User: The target is UPF0102 protein DRP46_12710, from a Zixibacteria bacterium: MFKLPSKKPEDTRHKGRSYEQQAESYLISKGYTILERNWQASHKEIDLIAQKDDTITFVEVKGARSSKFGHPAEKVDRRKQMNLVAAAERYISENGLHGYDFQIDLITIFKGRLEHYPNAFECAD
The starting antibody Fv is: VH: EVQLLESGGGLVQPGGSLRLSCAASGFTFSNFAMSWVRQAPGKGLEWVSAISRRGGRPYYADSVKGRFTISRDNSKNTLYLQMNSLRAEDTAVYYCVKPTGRLRDDDPNSIASWGRGTTVTVSS VL: QSVLTQPPSVSEAPGQRVTIACSGSSSLIDRLDVSWYQQLPGKAPTLLIYYNDERPSGVSDRFSGSKSGTSASLAISGLQSEDEADYYCAALRFFYFALVFGGGTKVTVL

Modelled complex:
């Protein structure tokens, strides 16, 4: 007989956390409060938005399988960085988040190893 | 009342150095990022530099990167701008600027304020 | 670099109304809050409008701000000779606390 299509225990147990779920769990373990997951506005996307103290952090999450593709930071597209900054600015304005500190972080997950790069994107260059 | 009092301007030759200070009072200085903005004679306003509330993250306009260093001392309520390798195009009035804060802070009417400025003249 | 554009000057007779437009590249004004500053001759700039349309205590209600889509505007009603000044729109880039200024508009009272 067929197993239940949406509630198979083996499917649930065999699925690993997505890279975003792993990044979220990491941030929670470091005392962050998650404000948004997969926030979207006008074709702009932010993987995670989190808060710790008076800092709102916009998080890009990247998975990498091997060193074959080089260092994750070296492959970050400048157009993606600019789009992320614009999306973050819209989020801040729409939610009236004046006076907080803001930063954009990168979290990479490579062979199950998570690395957190605070303030990884500099807009001024 | 918010007060921002710049000092340290003056006449200096090209290649020289100056250190500007901004004494702040009337608000909780450590709750605000701070900025320097300049205005060359007869020109508009130009952002120069900013620093995060705890001093850990300085930011610079491209025109001054590598030559200017912003810093703050929250125990003295003072913002600084160290200007090295000065050029004629750095001639301007330099303003210390406090941005508008969050309305939920201890000072709910904490709006943006500018100092009176200090003049830097770079001339032979 | 100024990414905000203002007319270089406007003139009008006393008692009349002037408006000053401030426009930016696509969506910049839409995603940032706009401030307006008045600079009287020989003086430091002073804030007239913040958060697009809010007036600080002590600023006359003859000054009003608005924002629509790609453009922000400052209006001065009941124009008076003491309104002769340069006016700047500004926006705070939330990252890096970089202030983006318009080129300024000289208001002349005829």
């Amino acid at each position: 007989m067929f197993k239940l299509p949406s509630k198979k225990p083996e499917d649930t147990r065999h699925k690993g956390r997505s890279y975003e779920q792993q990044a979220e769990s990491y941030l929670i373990s470091k005392g962050y409060t998650i404000l948004e997951r997969n926030w979207q506005a006008s074709h702009k996307e932010i993987d995670l938005i989190a808060q710790k103290d008076d800092t709102i952090t916009f998080v890009e999450v990247k998975g990498a399988r091997s060193s074959k593709f080089g260092h994750p930071a070296e492959k970050v597209d400048r157009r993606k960085q600019m789009n992320l900054v614009a999306a973050a600015e819209r989020y801040i304005s729409e939610n009236g988040l004046h006076g907080y500190d803001f930063q954009i972080d990168l979290i990479t997950i490579f062979k199950g190893r998570l690395e957190h790069y605070p303030n990884a994107f500099e807009c001024a260059d | 009342e918010v007060q921002l009092l710049e000092s340290g301007g003056g006449l200096v030759q090209p290649g020289g150095s100056l250190r500007l200070s901004c004494a702040a009072s009337g608000f909780t200085f450590s709750n605000f990022a701070m900025s320097w903005v300049r205005q060359a004679p007869g020109k508009g306003l130009e952002w120069v530099s900013a620093i995060s509330r705890r001093g850990g993250r300085p930011y610079y306009a491209d025109s001054v990167k590598g030559r200017f260093t912003i810093s703050r001392d929250n125990s003295k309520n003072t913002l600084y701008l160290q200007m090295n390798s000065l050029r004629a195009e750095d001639t301007a009035v330099y303003y210390c600027v406090k941005p508008t804060g969050r309305l939920r802070d201890d000072d709910p009417n904490s709006i943006a304020s500018w100092g009176r400025g200090t003049t830097v003249t770079v001339s032979s | 670099q100024s990414v905000l554009t203002q007319p270089p000057s406007v003139s009008e007779a006393p008692g009349q109304r002037v408006t000053i437009a401030c426009s930016g590249s696509s969506s910049l004004i839409d995603r940032l809050d706009v401030s307006w500053y008045q600079q009287l001759p020989g003086k430091a700039p002073t804030l007239l409008i913040y958060y697009n349309d809010e007036r600080p205590s002590g600023v006359s209600d003859r000054f009003s701000g608005s924002k629509s889509g790609t453009s922000a505007s400052l209006a001065i009603s009941g124009l008076q000779s003491e309104d002769e000044a340069d006016y700047y729109c500004a926006a705070l880039r939330f990252f890096y606390f970089a202030l983006v200024f318009g080129g300024g508009t000289k208001v002349t009272v005829l």
Where is the site?

Reply: It spans a helix carrying E89 and I92, strand residues F58 and D101 to I104, and loop residues including D54, H98 and C123. H: and L: mark the antibody's heavy and light chains, target residues have no prefix, and each chain is numbered sequentially. All structures and binding effects here are computed, not observed.

User: What does L:Y96T do in CDR-L3?

Reply: The tyrosine rests against C123 and hydrogen-bonds to its backbone. The mutant ranks better and becomes the current lead. Threonine keeps the packing without the bond, so a smaller residue seems sufficient.

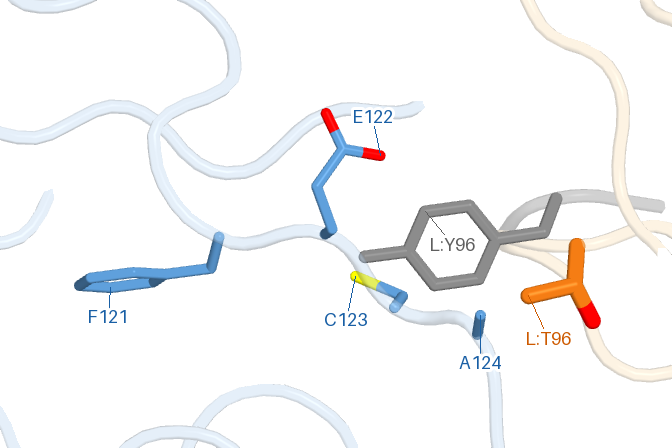
L:Y96T near F121 to A124, with the old side chain gray, the new one orange and target residues blue. In every panel, a dashed line is a polar contact in that particular model; the description keeps to bonds found in a majority of the models.

User: What about H:L103I/L:F94Y?

Reply: H:L103, in CDR-H3, grazes H98, while L:F94 lies against E89, I92 and F102. The pair is predicted to be advantageous and is carried forward. Isoleucine packs against H98, and tyrosine retains E89 and I92. Its hydroxyl may suit this partly polar surface, though this trial cannot separate the mutations.

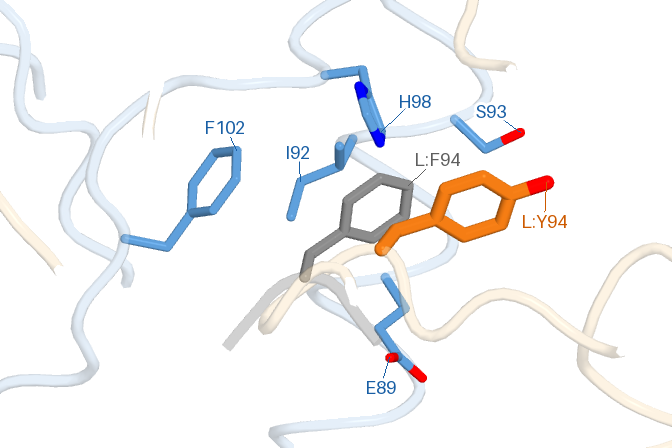
L:F94Y with E89, I92, S93, H98 and F102.

User: And H:R102I/L:L28Y?

Reply: H:R102 only brushes H98, and L:L28 has no stable target contact. This variant is a poorer predicted binder than the current lead. Isoleucine meets G99, tyrosine stays off the target, and L:T96 loses C123. Removing a positive charge near an acidic patch might contribute.

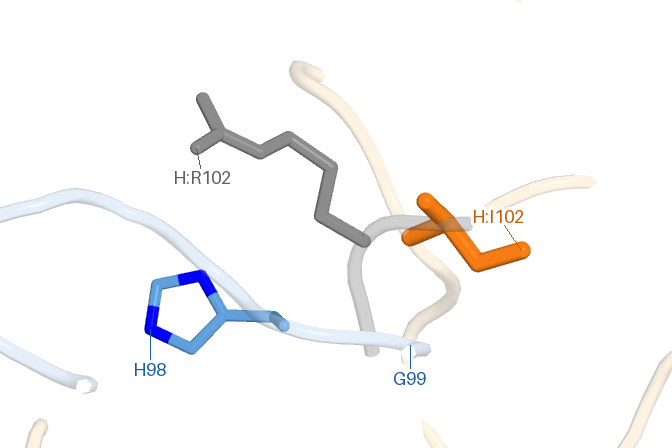
H:R102I near H98 and G99, with the old binder overlaid on the new pose.

User: How does H:R57E/L:F95M fare?

Reply: H:R57, in CDR-H2, touches N119, and L:F95 fills a largely hydrophobic pocket including F58, A88, I92, F102 and I104. The combination ranks far worse. Glutamate gains a hydrogen bond to N119, but methionine reaches less of the pocket. Charge reversal, looser packing or both could be responsible.

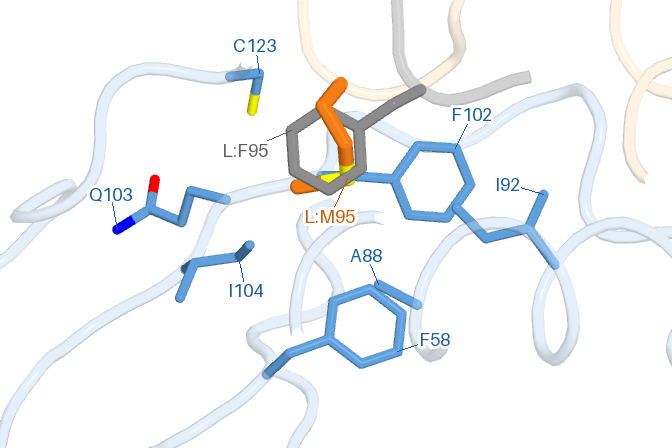
L:F95M among F58, A88, I92, F102, Q103, I104 and C123.

User: What happens with H:Y59H/L:R93L?

Reply: H:Y59 makes no lasting contact, while L:R93 lies against D125. Together the mutations are predicted to be harmful. Histidine just reaches E122, leucine loses touch with the target, and L:T96 leaves C123. Arginine probably suits these acidic surroundings better than leucine.

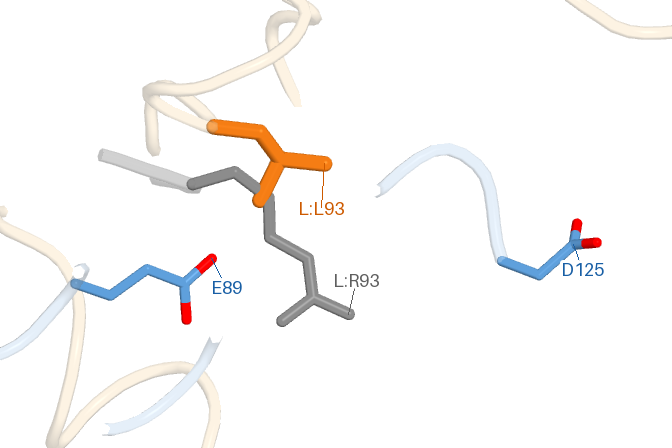
L:R93L with E89 and D125.

User: And H:R57P/H:I103S?

Reply: The old residues touch N119 and H98, respectively. This variant is predicted to bind far worse. Proline still meets N119, but serine loses H98, and the pose shifts, costing light-chain contacts with A86 and C123. Both replacements of H:R57 accompany large setbacks, although neither is tested alone.

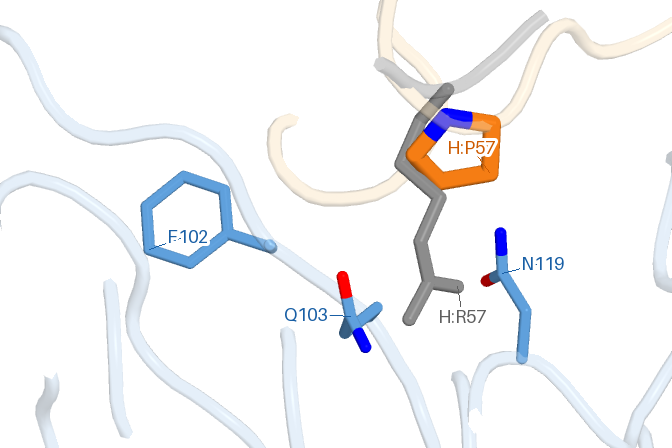
H:R57P near F102, Q103 and N119, with the old binder overlaid on the new pose.

User: What does H:R53G do by itself?

Reply: This CDR-H2 arginine forms a salt bridge with D54. The mutation is predicted to be damaging. Glycine makes no consistent contact, so the likely cost is a lost interaction with nothing in its place.

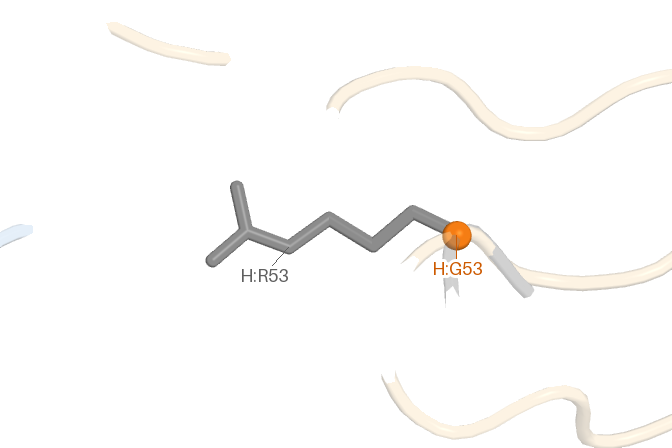
H:R53G, with the old binder overlaid on the new pose and no target residue close enough to draw.

User: What about H:S52I/L:R93D?

Reply: H:S52 has no regular partner on the target, and L:R93 contacts D125. The pair ranks far worse. No reliable pose emerges, so contacts cannot explain the result. Aspartate might repel nearby acidic residues, or isoleucine might crowd its loop.

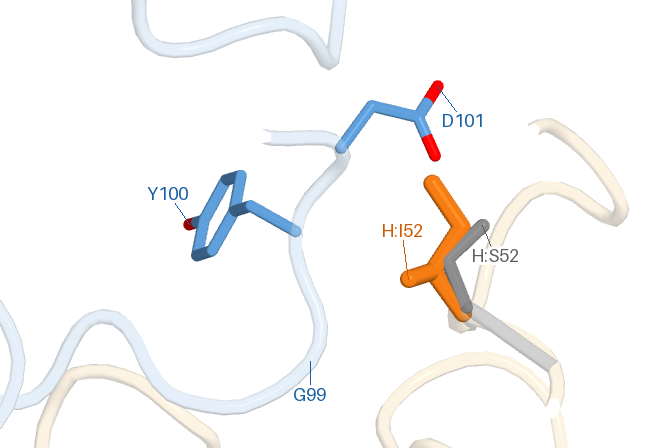
H:S52I near G99, Y100 and D101, with the variant overlaid on the earlier design's pose.

User: What if H:I103L restores the original leucine?

Reply: The isoleucine sits against H98. Reverting it is predicted to be harmless, with no real gain, so the current lead stays. Leucine only skims Y100. This suggests that L:F94Y supplies the improvement in their shared trial.

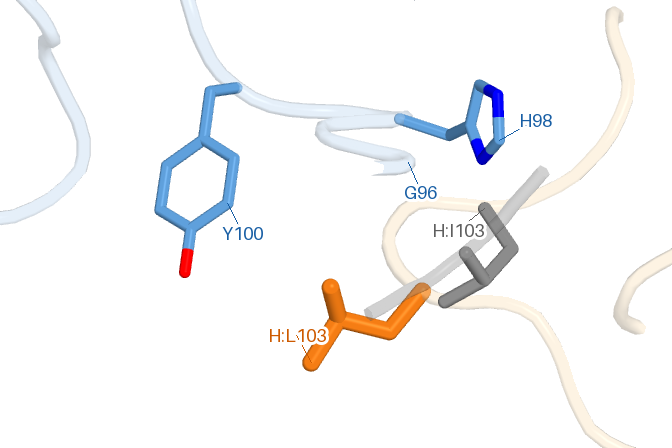
H:I103L with G96, H98 and Y100.

User: How about H:R53I/H:I103P?

Reply: These residues provide the D54 salt bridge and the H98 contact. The variant is a better predicted binder and becomes the current lead. H:I53 packs against Y100 and D101, while proline stays off the target. H:I53 and H:R54 make backbone hydrogen bonds with D101, and H:R102 bonds to the G99 backbone. Unlike glycine, isoleucine may replace the salt bridge with useful packing, but proline could also help by shaping CDR-H3.

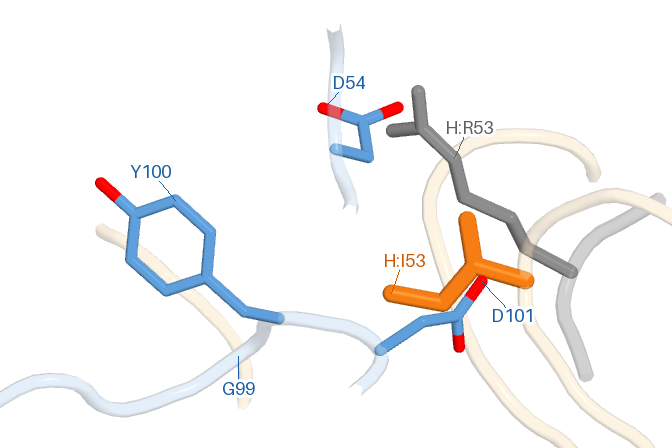
H:R53I with D54, G99, Y100 and D101, with the old binder overlaid on the new pose.

User: What does L:F95L do?

Reply: The phenylalanine now touches F58, V85, A88, F102 to I104 and C123. Leucine is predicted to be tolerated, ranking about the same, and is not adopted. It keeps only F102 and I104, which may be enough while the remaining interface holds.

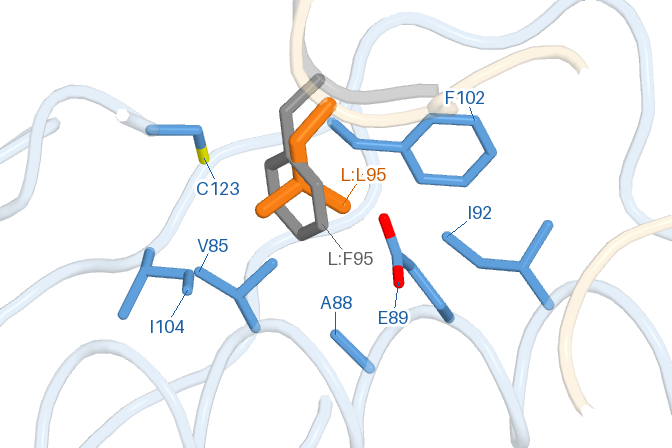
L:F95L among V85, A88, E89, I92, F102, I104 and C123.

User: And H:T100P?

Reply: This CDR-H3 threonine has no persistent target contact. The ranking is essentially unchanged, and the current lead stays. Proline grazes G99, while L:R93 gains D125 and L:F95 gains I92, apparently without net benefit.

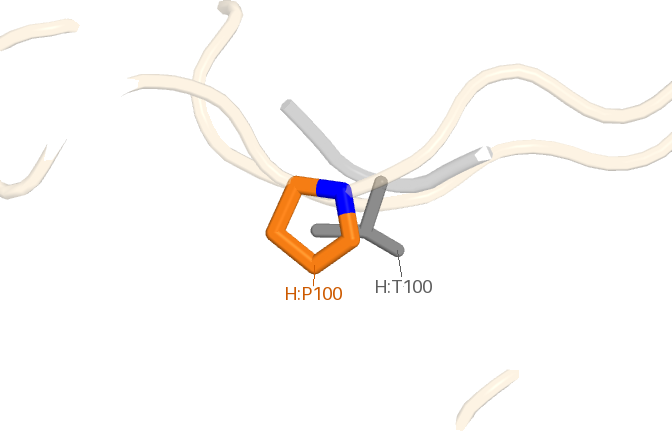
H:T100P, with no target residue close enough to draw.

User: What about L:R31H/L:F95L?

Reply: L:R31, in CDR-L1, lies along A86, E89 and R90 and forms a salt bridge with E89, though it is near the positive K44. L:F95 fills its pocket. The pair is predicted to bind worse. Histidine keeps the packing but offers E89 only a hydrogen bond, leucine holds just F102 and I104, and H:R102 loses D54, G99 and Y100. Since L:F95L alone is tolerated, the lost E89 salt bridge may matter, alone or alongside reduced packing.

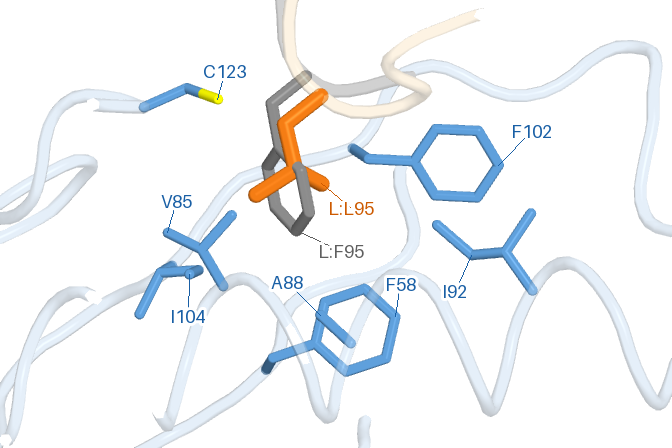
L:F95L among F58, V85, A88, I92, F102, I104 and C123.

User: And H:T100P/L:F95L together?

Reply: The threonine is off the target, and the phenylalanine is in its pocket. Although each mutation is neutral alone, the combination ranks worse. Proline makes no stable contact, and leucine touches F58, V85, F102 and I104. H:R102 again loses D54, G99 and Y100, bonding to the G96 backbone instead, which may explain the decline.

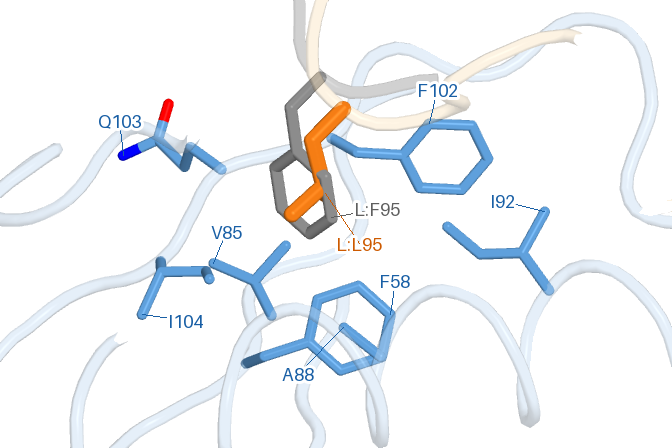
L:F95L among F58, V85, A88, I92, F102, Q103 and I104.

User: Which design comes out best, and what does this target want?

Reply: The best carries H:R53I/H:L103P/L:F94Y/L:Y96T and ranks far better than the start, with a confidently predicted interface: VH: EVQLLESGGGLVQPGGSLRLSCAASGFTFSNFAMSWVRQAPGKGLEWVSAISIRGGRPYYADSVKGRFTISRDNSKNTLYLQMNSLRAEDTAVYYCVKPTGRPRDDDPNSIASWGRGTTVTVSS VL: QSVLTQPPSVSEAPGQRVTIACSGSSSLIDRLDVSWYQQLPGKAPTLLIYYNDERPSGVSDRFSGSKSGTSASLAISGLQSEDEADYYCAALRYFTFALVFGGGTKVTVL

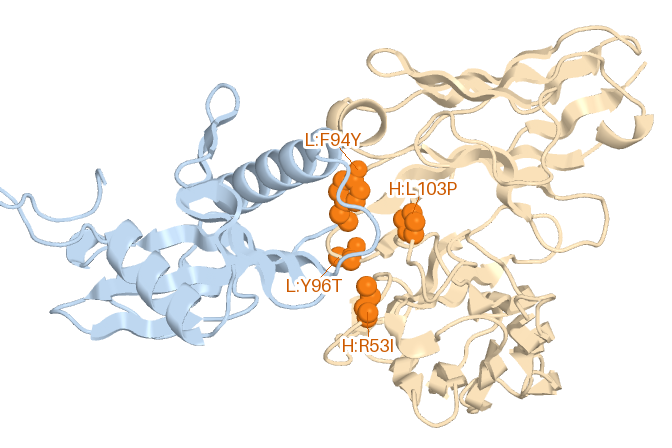
The final complex, with the target pale blue, the binder pale orange and the changed side chains as orange spheres.

The predictions favor a hydrophobic side chain at L:95 against F102 and I104, with phenylalanine the safest choice, flanked by tyrosine at L:94 and a small threonine at L:96. They also favor positive charge facing the acidic residues: L:R31 and L:R93 pair with E89, and H:R54, H:R102 and H:R104 with D54. H:R57 hydrogen-bonds to Q103, while L:D33 and L:Y51 hold H98. Isoleucine at H:53, together with proline at H:103, suits the Y100 and D101 edge.

The predictions argue against glycine at H:53 and against combining individually neutral mutations unchecked. Replacing H:R57, H:R102, L:R31 or L:R93 also looks risky, especially with acidic residues at H:57 or L:93, although that evidence comes entirely from paired mutations.